Interviewer: The target is a bacterial cupin domain-containing protein: MSTEFSKGKVAIVGQSEDLNWFNTLPGEQMAIRVHSRDVGGAFTIIEVRVPPFIGPPLHYHEEREEIFEVLEGRFRFHCAGEEFEVTPGRSVVVPRNSVHGWVNLGPEAARLLFTFVSLINHSKQMKR

The starting minibinder is: MKVILEVEDDKLLVDLDKVKEKDGYFKEIDVEVIKGKGKYKAIVKVFKDEDGNLILLYVEVKRLDKNKEYIVSYDFKTKKQELNQII

A model of the two together, with the target as the first chain:
Amino acid sequence: MSTEFSKGKVAIVGQSEDLNWFNTLPGEQMAIRVHSRDVGGAFTIIEVRVPPFIGPPLHYHEEREEIFEVLEGRFRFHCAGEEFEVTPGRSVVVPRNSVHGWVNLGPEAARLLFTFVSLINHSKQMKR
Amino acid sequence: MKVILEVEDDKLLVDLDKVKEKDGYFKEIDVEVIKGKGKYKAIVKVFKDEDGNLILLYVEVKRLDKNKEYIVSYDFKTKKQELNQII
Repeated sequence: MSTEFSKGKVAIVGQSEDLNWFNTLPGEQMAIRVHSRDVGGAFTIIEVRVPPFIGPPLHYHEEREEIFEVLEGRFRFHCAGEEFEVTPGRSVVVPRNSVHGWVNLGPEAARLLFTFVSLINHSKQMKR
Repeated sequence: MKVILEVEDDKLLVDLDKVKEKDGYFKEIDVEVIKGKGKYKAIVKVFKDEDGNLILLYVEVKRLDKNKEYIVSYDFKTKKQELNQII
């Protein structure tokens, strides 16, 4: 945990250039903008570049919230049986235990930010 | 079908018959470690082609003893794994 971050004295400026991109789904790439180790385990922020008509299958997480913000393009989100379209300027918060997924509606590649917190760190931090 | 994934110096054995829940949704599972000392949970997402052939695993892996998380992709055609730490 960064001592300066936990004291509330130093801002953390996430990366937006010279990112280290890695492959995930076919044609999809992710890059970390803010790594959890730099914010005391509080969250991770990842940029996702998504080819047309690509998205994860339906799934859920038991002990974390996920925040999505569309930077470019159009996505269809599914959450708890409801579907809705999301475009730039809107945020989506997926509650824990909610079955969800999303897909780039195309026809162009799209970009979104994906923010989450690992509950592994939360359970140990809660003891304090 | 069982697949071996590598995370750092550990080898994880994943049974693809046990990665989905009752309604077909992918769920978090406890992962058997066949080499190494880590303790892991994972969500193993399985991608198949139109004929049902395995194409890719997309795995979110939590290492509980070190508070780390990774995204692992495993390509069934090349049998190559990519691992990227995200926590």

Designer: Every structure and change in binding here is predicted, not measured.

Interviewer: The first design has leucine in place of Lys45, asparagine in place of Asp65 and leucine in place of Ser73. Lys45 touches target Pro57 and hydrogen-bonds to His59; the others contribute little contact. What happens to binding?

Designer: It likely stays put, so the starting design remains the incumbent. The binder shifts, setting Leu45 against target His61, Arg64 and Phe116, and Leu73 against Thr24. New packing may offset what is lost.

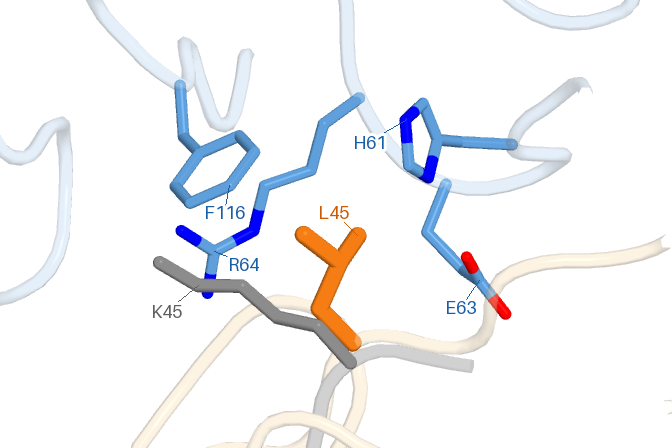
Leucine in place of Lys45 near target His61, Arg64 and Phe116, with the old side chain gray, the new orange and target residues blue. These views use one predicted model apiece and draw its polar contacts as dashes; the text goes by what most predictions agree on, which may be fewer bonds.

Interviewer: Might asparagine in place of Tyr25, aspartate in place of Ser73 and glutamine in place of Glu82 weaken binding? Tyr25 rests on target Leu58 and Val99; the others graze Asn23.

Designer: Yes, predicted binding is weaker, with no reliable placement. Asparagine probably covers that hydrophobic patch poorly, though all three mutations are suspects.

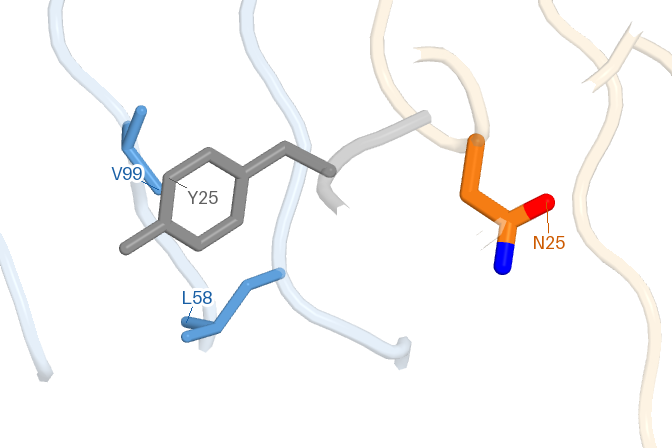
Asparagine in place of Tyr25, with target Leu58 and Val99.

Interviewer: Take tyrosine in place of Phe26, glutamine in place of Leu56 and valine in place of Ser73. Phe26 contacts target Pro57, and Leu56 target Pro26. Is the binder less effective?

Designer: No, more effective in the prediction, and this becomes the incumbent. Tyr26 also reaches target His59 and pairs backbones with Leu58. Gln56 hydrogen-bonds to target Thr24's backbone, and Val73 lies against that residue. Any of these could help.

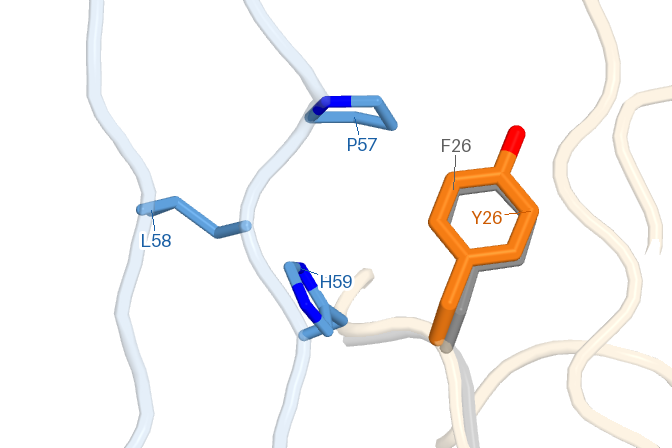
Tyrosine in place of Phe26, with target Pro57, Leu58 and His59.

Interviewer: What happens with phenylalanine in place of Tyr26, tryptophan in place of Gln85 and leucine in place of Ile87? Gln85 makes a backbone hydrogen bond to target His35; Ile87 touches Ser36 and Phe116.

Designer: Binding likely holds level, and the incumbent stays. Phe26 loses target His59 but keeps the backbone pairing, suggesting the hydroxyl is optional. Trp85 packs against target His35 and Arg37, and Leu87 adds Phe43 and Ser118, without net benefit.

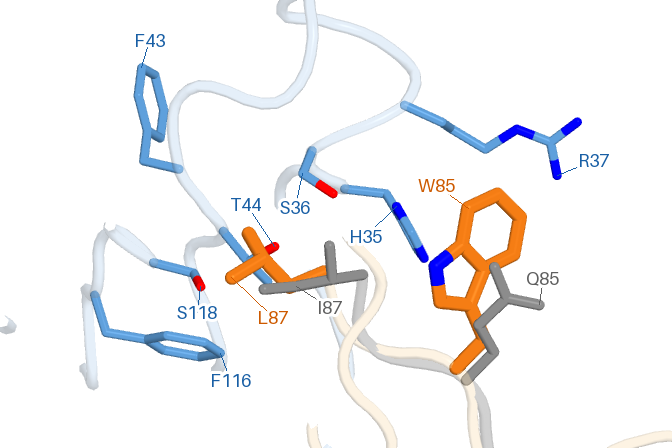
Leucine in place of Ile87 and tryptophan in place of Gln85, with target His35, Arg37 and Phe116.

Interviewer: I wonder whether histidine in place of Tyr26, glutamate in place of Lys45 and tryptophan in place of Tyr58 weaken it. The first two share target Pro57 and His59; Tyr58 covers Thr24, Leu25 and Met30.

Designer: Yes, it is a weaker predicted binder, docked differently. His26 and Glu45 move to target Arg64, and Trp58 to Met30, Ile46, Phe114 and Phe116. Leaving the Pro57 loop probably costs more than these contacts repay.

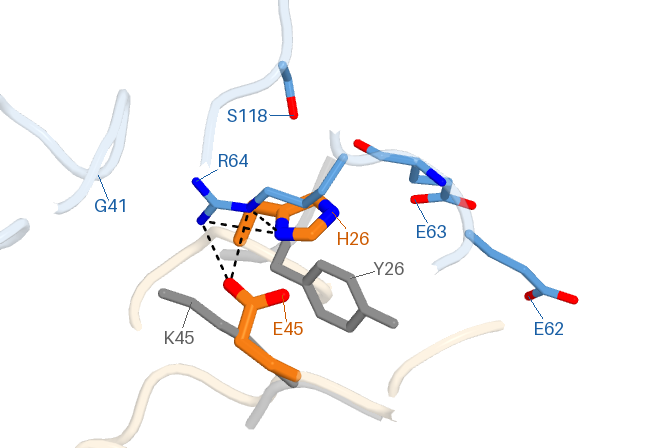
Histidine in place of Tyr26 and glutamate in place of Lys45, with target Glu63 and Arg64.

Interviewer: Do asparagine in place of Lys62, which brushes target Glu63 and Arg64, and threonine in place of Ile87, beside Ser36 and Phe116, make it less effective?

Designer: No, about equally effective as modelled; neither is kept. Asn62 has no lasting contact. Thr87 retains both neighbors and gains a backbone hydrogen bond to target Ser36, perhaps balancing the one Gln85 loses.

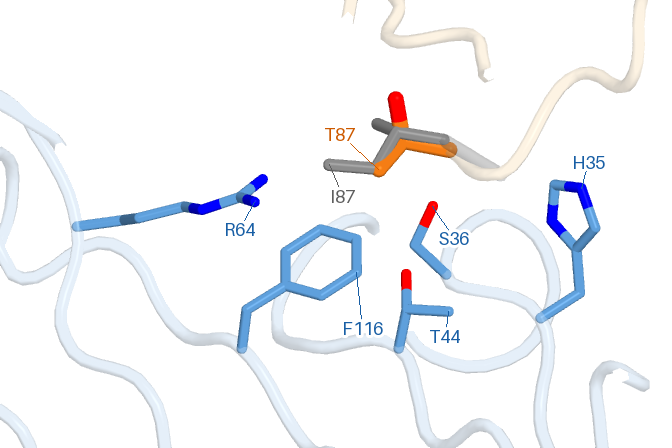
Threonine in place of Ile87, with target Ser36 and Phe116.

Interviewer: What about tyrosine in place of Phe47, serine in place of Val73 and glutamate in place of Gln85? These meet target Leu25 and Pro57, Thr24, and His35, respectively.

Designer: Binding likely stays put, as does the incumbent. Tyr47 and Glu85 preserve the old contacts, while Ser73 trades packing for a hydrogen bond to target Asn23's backbone, apparently an even exchange.

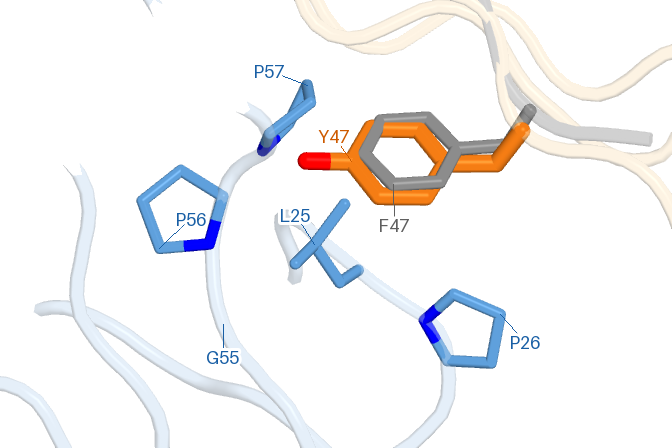
Tyrosine in place of Phe47, with target Leu25 and Pro57.

Interviewer: Would methionine in place of Asn84, on target Phe22, and methionine in place of Ile87, on Ser36 and Phe116, weaken it?

Designer: Not weaker, just equivalent in the prediction, so neither carries forward. Met84 adds target Ile32, and Met87 adds Phe43 and Ser118. Extra hydrophobic contact near the binder's end seems to buy little.

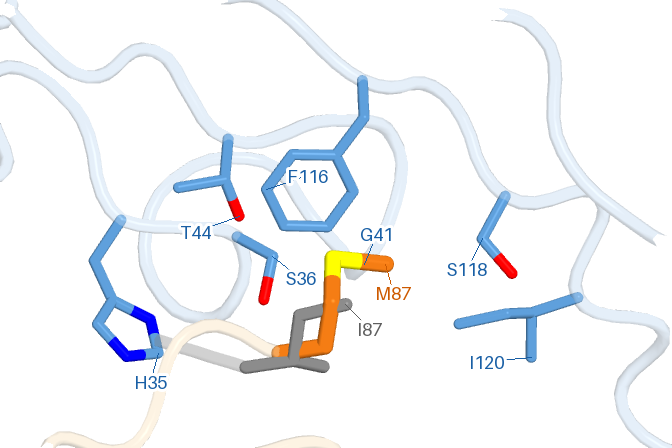
Methionine in place of Ile87, with target Ser36, Phe116 and Ser118.

Interviewer: Do arginine in place of Lys62, barely reaching target Glu63, and glutamine in place of Ile87, against Phe116, leave it less effective?

Designer: No, more effective by prediction, making a new incumbent. Arg62 forms a salt bridge with target Glu63, plausibly through its longer reach, and Gln87 hydrogen-bonds to Ser118. Gln85 loses its backbone bond. The two mutations' contributions can't be separated.

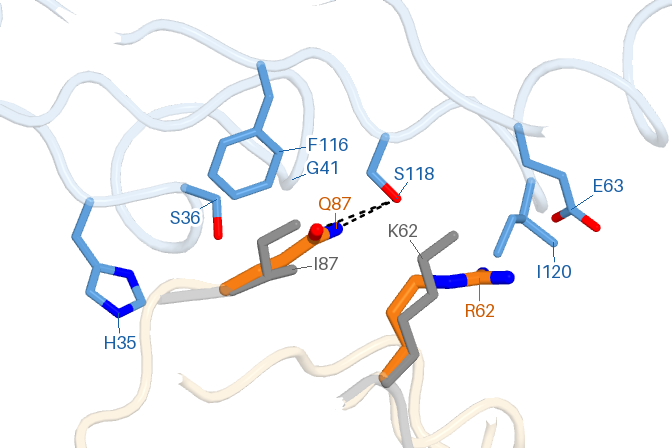
Glutamine in place of Ile87 and arginine in place of Lys62, with target Glu63 and Ser118.

Interviewer: What happens with threonine in place of Ile71 and alanine in place of Ile86? Ile71 sits on target Phe22 and Met30, Ile86 on Ile32, Ile46 and Phe116.

Designer: Binding likely drops sharply, and no dependable pose emerges. Both replacements are smaller and probably leave this hydrophobic surface poorly filled.

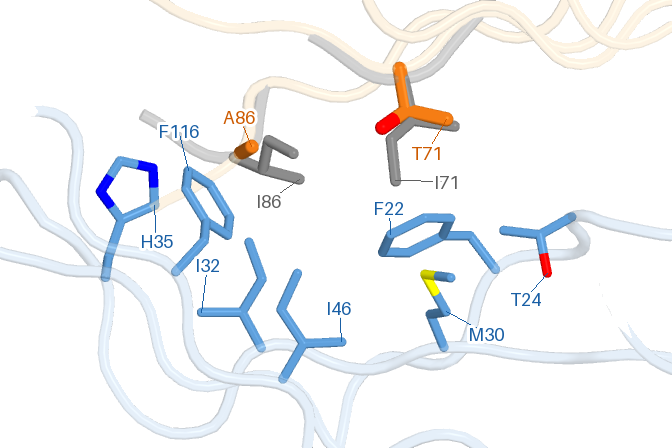
Alanine in place of Ile86 and threonine in place of Ile71, with target Phe22, Met30, Ile32 and Phe116.

Interviewer: Could threonine in place of Lys45 and serine in place of Gln87 weaken it? The old residues hydrogen-bond to target His59 and Ser118, respectively.

Designer: Predicted binding is equivalent, and the incumbent stands. Thr45 keeps only target Pro57; Ser87 hydrogen-bonds to Ser36 and touches Phe116. Neither original bond appears essential.

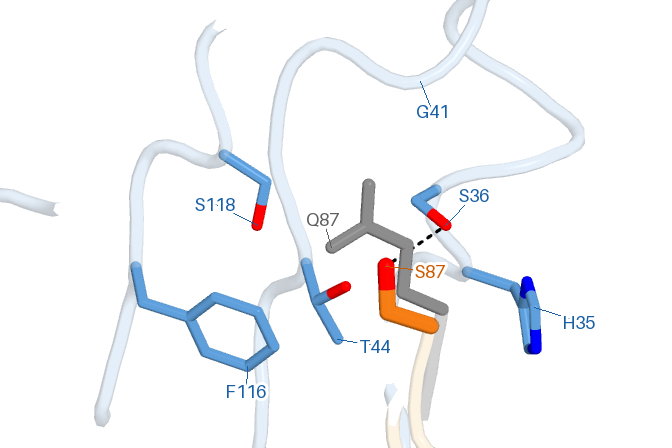
Serine in place of Gln87, with target Ser36, Phe116 and Ser118.

Interviewer: Is it less effective with arginine in place of Glu21, which hydrogen-bonds to target Tyr60, and asparagine in place of Lys45, on Pro57 and His59?

Designer: Yes, far less, the prediction says. Arg21 loses steady contact, and Asn45 retains only target Pro57. Since Thr45 does likewise without harm, I suspect position 21, though that is unproven.

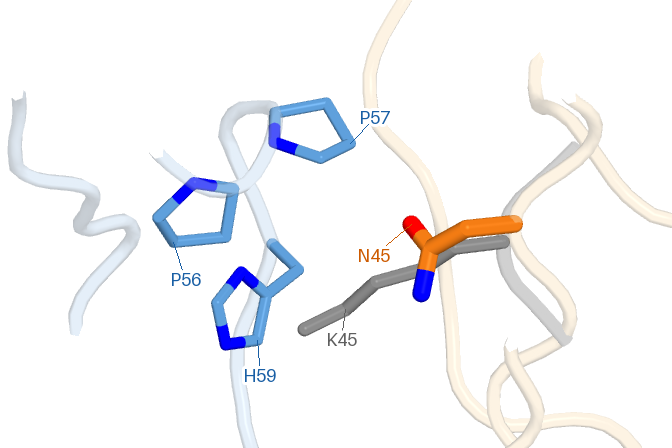
Asparagine in place of Lys45, with target Pro56, Pro57 and His59.

Interviewer: What follows from glutamate in place of Tyr26 and leucine in place of Ile71? Tyr26 lies along target Pro57 through Tyr60; Ile71 covers Phe22 and Met30.

Designer: Binding likely falls steeply, with no convincing placement. Glutamate lacks a ring to lay against proline, and leucine's different branching may fit poorly too.

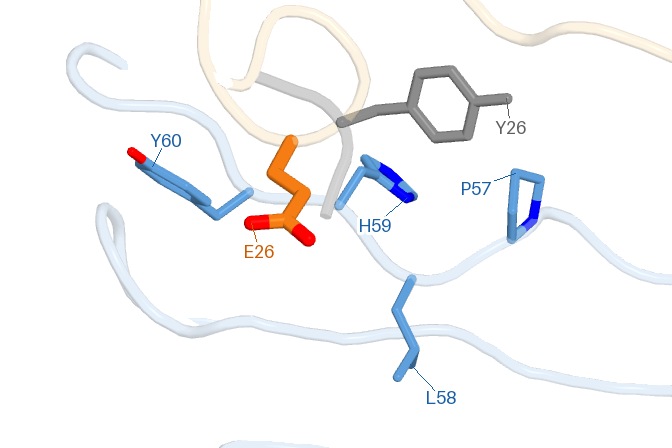
Glutamate in place of Tyr26, with target Pro57 through Tyr60.

Interviewer: Might tyrosine in place of Lys41 and tyrosine in place of Arg62 weaken it? Both old residues form salt bridges with target Glu63.

Designer: Yes, predicted binding is much weaker. Tyr41 meets target Lys124 and Arg128, and Tyr62 meets His61 and Ile120. Even with new salt bridges elsewhere, losing the positive charges beside Glu63 seems costly.

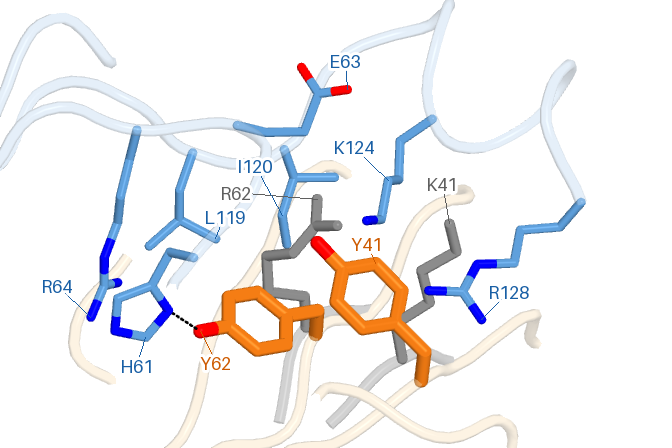
Tyrosine in place of both Arg62 and Lys41, with target Glu63, Ile120, Lys124 and Arg128.

Interviewer: Do phenylalanine in place of Gly24, which has no regular target contact, and phenylalanine in place of Lys45, on target Pro57 and His59, make it less effective?

Designer: No, far more effective as predicted, and this is now the incumbent. Phe45 spans target Pro56, Pro57 and His59, whose rings suit an aromatic partner, and binder Tyr25 gains target Tyr60. Phe24 makes no steady contact, though it could help indirectly.

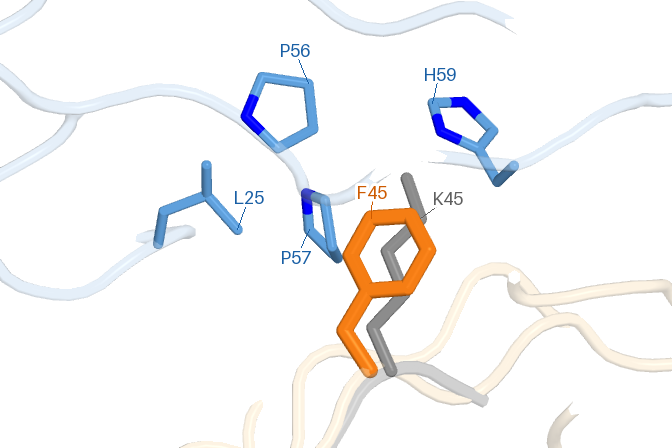
Phenylalanine in place of Lys45, with target Pro56, Pro57 and His59.

Interviewer: What happens with asparagine in place of Tyr26, along the target's Pro57 loop, and asparagine in place of Arg62, paired with target Glu63?

Designer: Binding likely plunges, and the pose becomes uncertain. Asn62 is tolerated in an earlier design, which points toward the missing ring, but here it also removes a salt bridge.

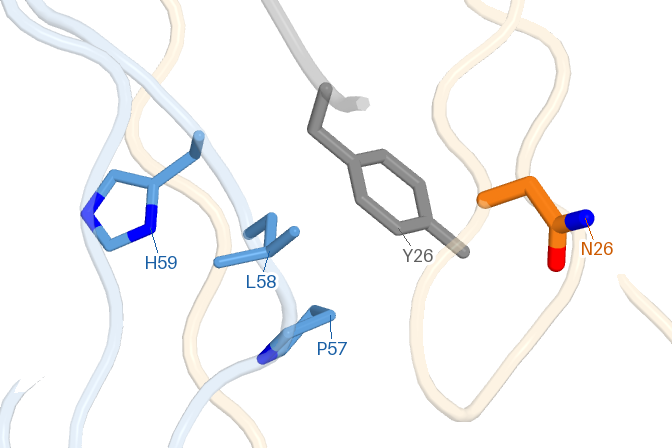
Asparagine in place of Tyr26, with target Pro57, Leu58 and His59.

Interviewer: Would isoleucine in place of Ala42, which has no steady contact, and glutamine in place of Phe45, on target Pro56, Pro57 and His59, weaken it?

Designer: Yes, greatly, by prediction. The binder repositions, with Gln45 against target Arg64 and Phe116 and Ile42 still out of contact. Losing the ring's packing is the likelier cause.

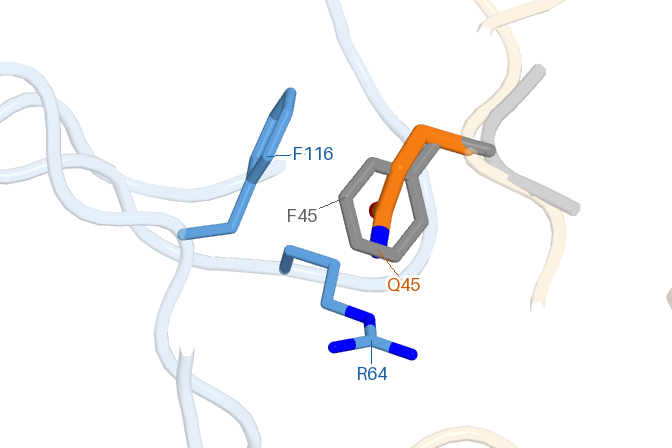
Glutamine in place of Phe45, with target Arg64 and Phe116.

Interviewer: Which design is best overall?

Designer: The one carrying Phe24, Tyr26, Phe45, Gln56, Arg62, Val73 and Gln87, predicted to bind far better than the start: MKVILEVEDDKLLVDLDKVKEKDFYYKEIDVEVIKGKGKYKAIVFVFKDEDGNLIQLYVEVRRLDKNKEYIVVYDFKTKKQELNQIQ

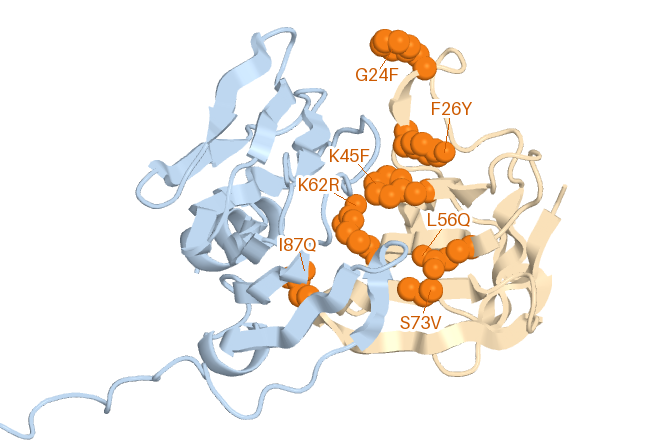
The final complex, with the target pale blue, the binder pale orange and changed side chains as orange spheres.

Interviewer: What does this target want from a binder?

Designer: The predictions favor aromatics at binder positions 25, 26 and 45, along the target loop from Pro56 to Tyr60, with rings at 47 and 58 covering target Leu25. They favor keeping Ile71 and Ile86 on the hydrophobic surface around target Phe22, Met30, Ile32 and Phe116. Positive residues at binder 41 and 62 suit target Glu63, while binder Glu60 and Glu69 pair with Arg64, and Glu21 with Tyr60. Binder positions 85 and 87 tolerate varied chemistry.

The mutations come in groups, so individual credit is inferred. Still, the predictions argue against trading the rings at 25, 26 and 45 for smaller polar residues, shrinking both isoleucines, or stripping the charges facing target Glu63.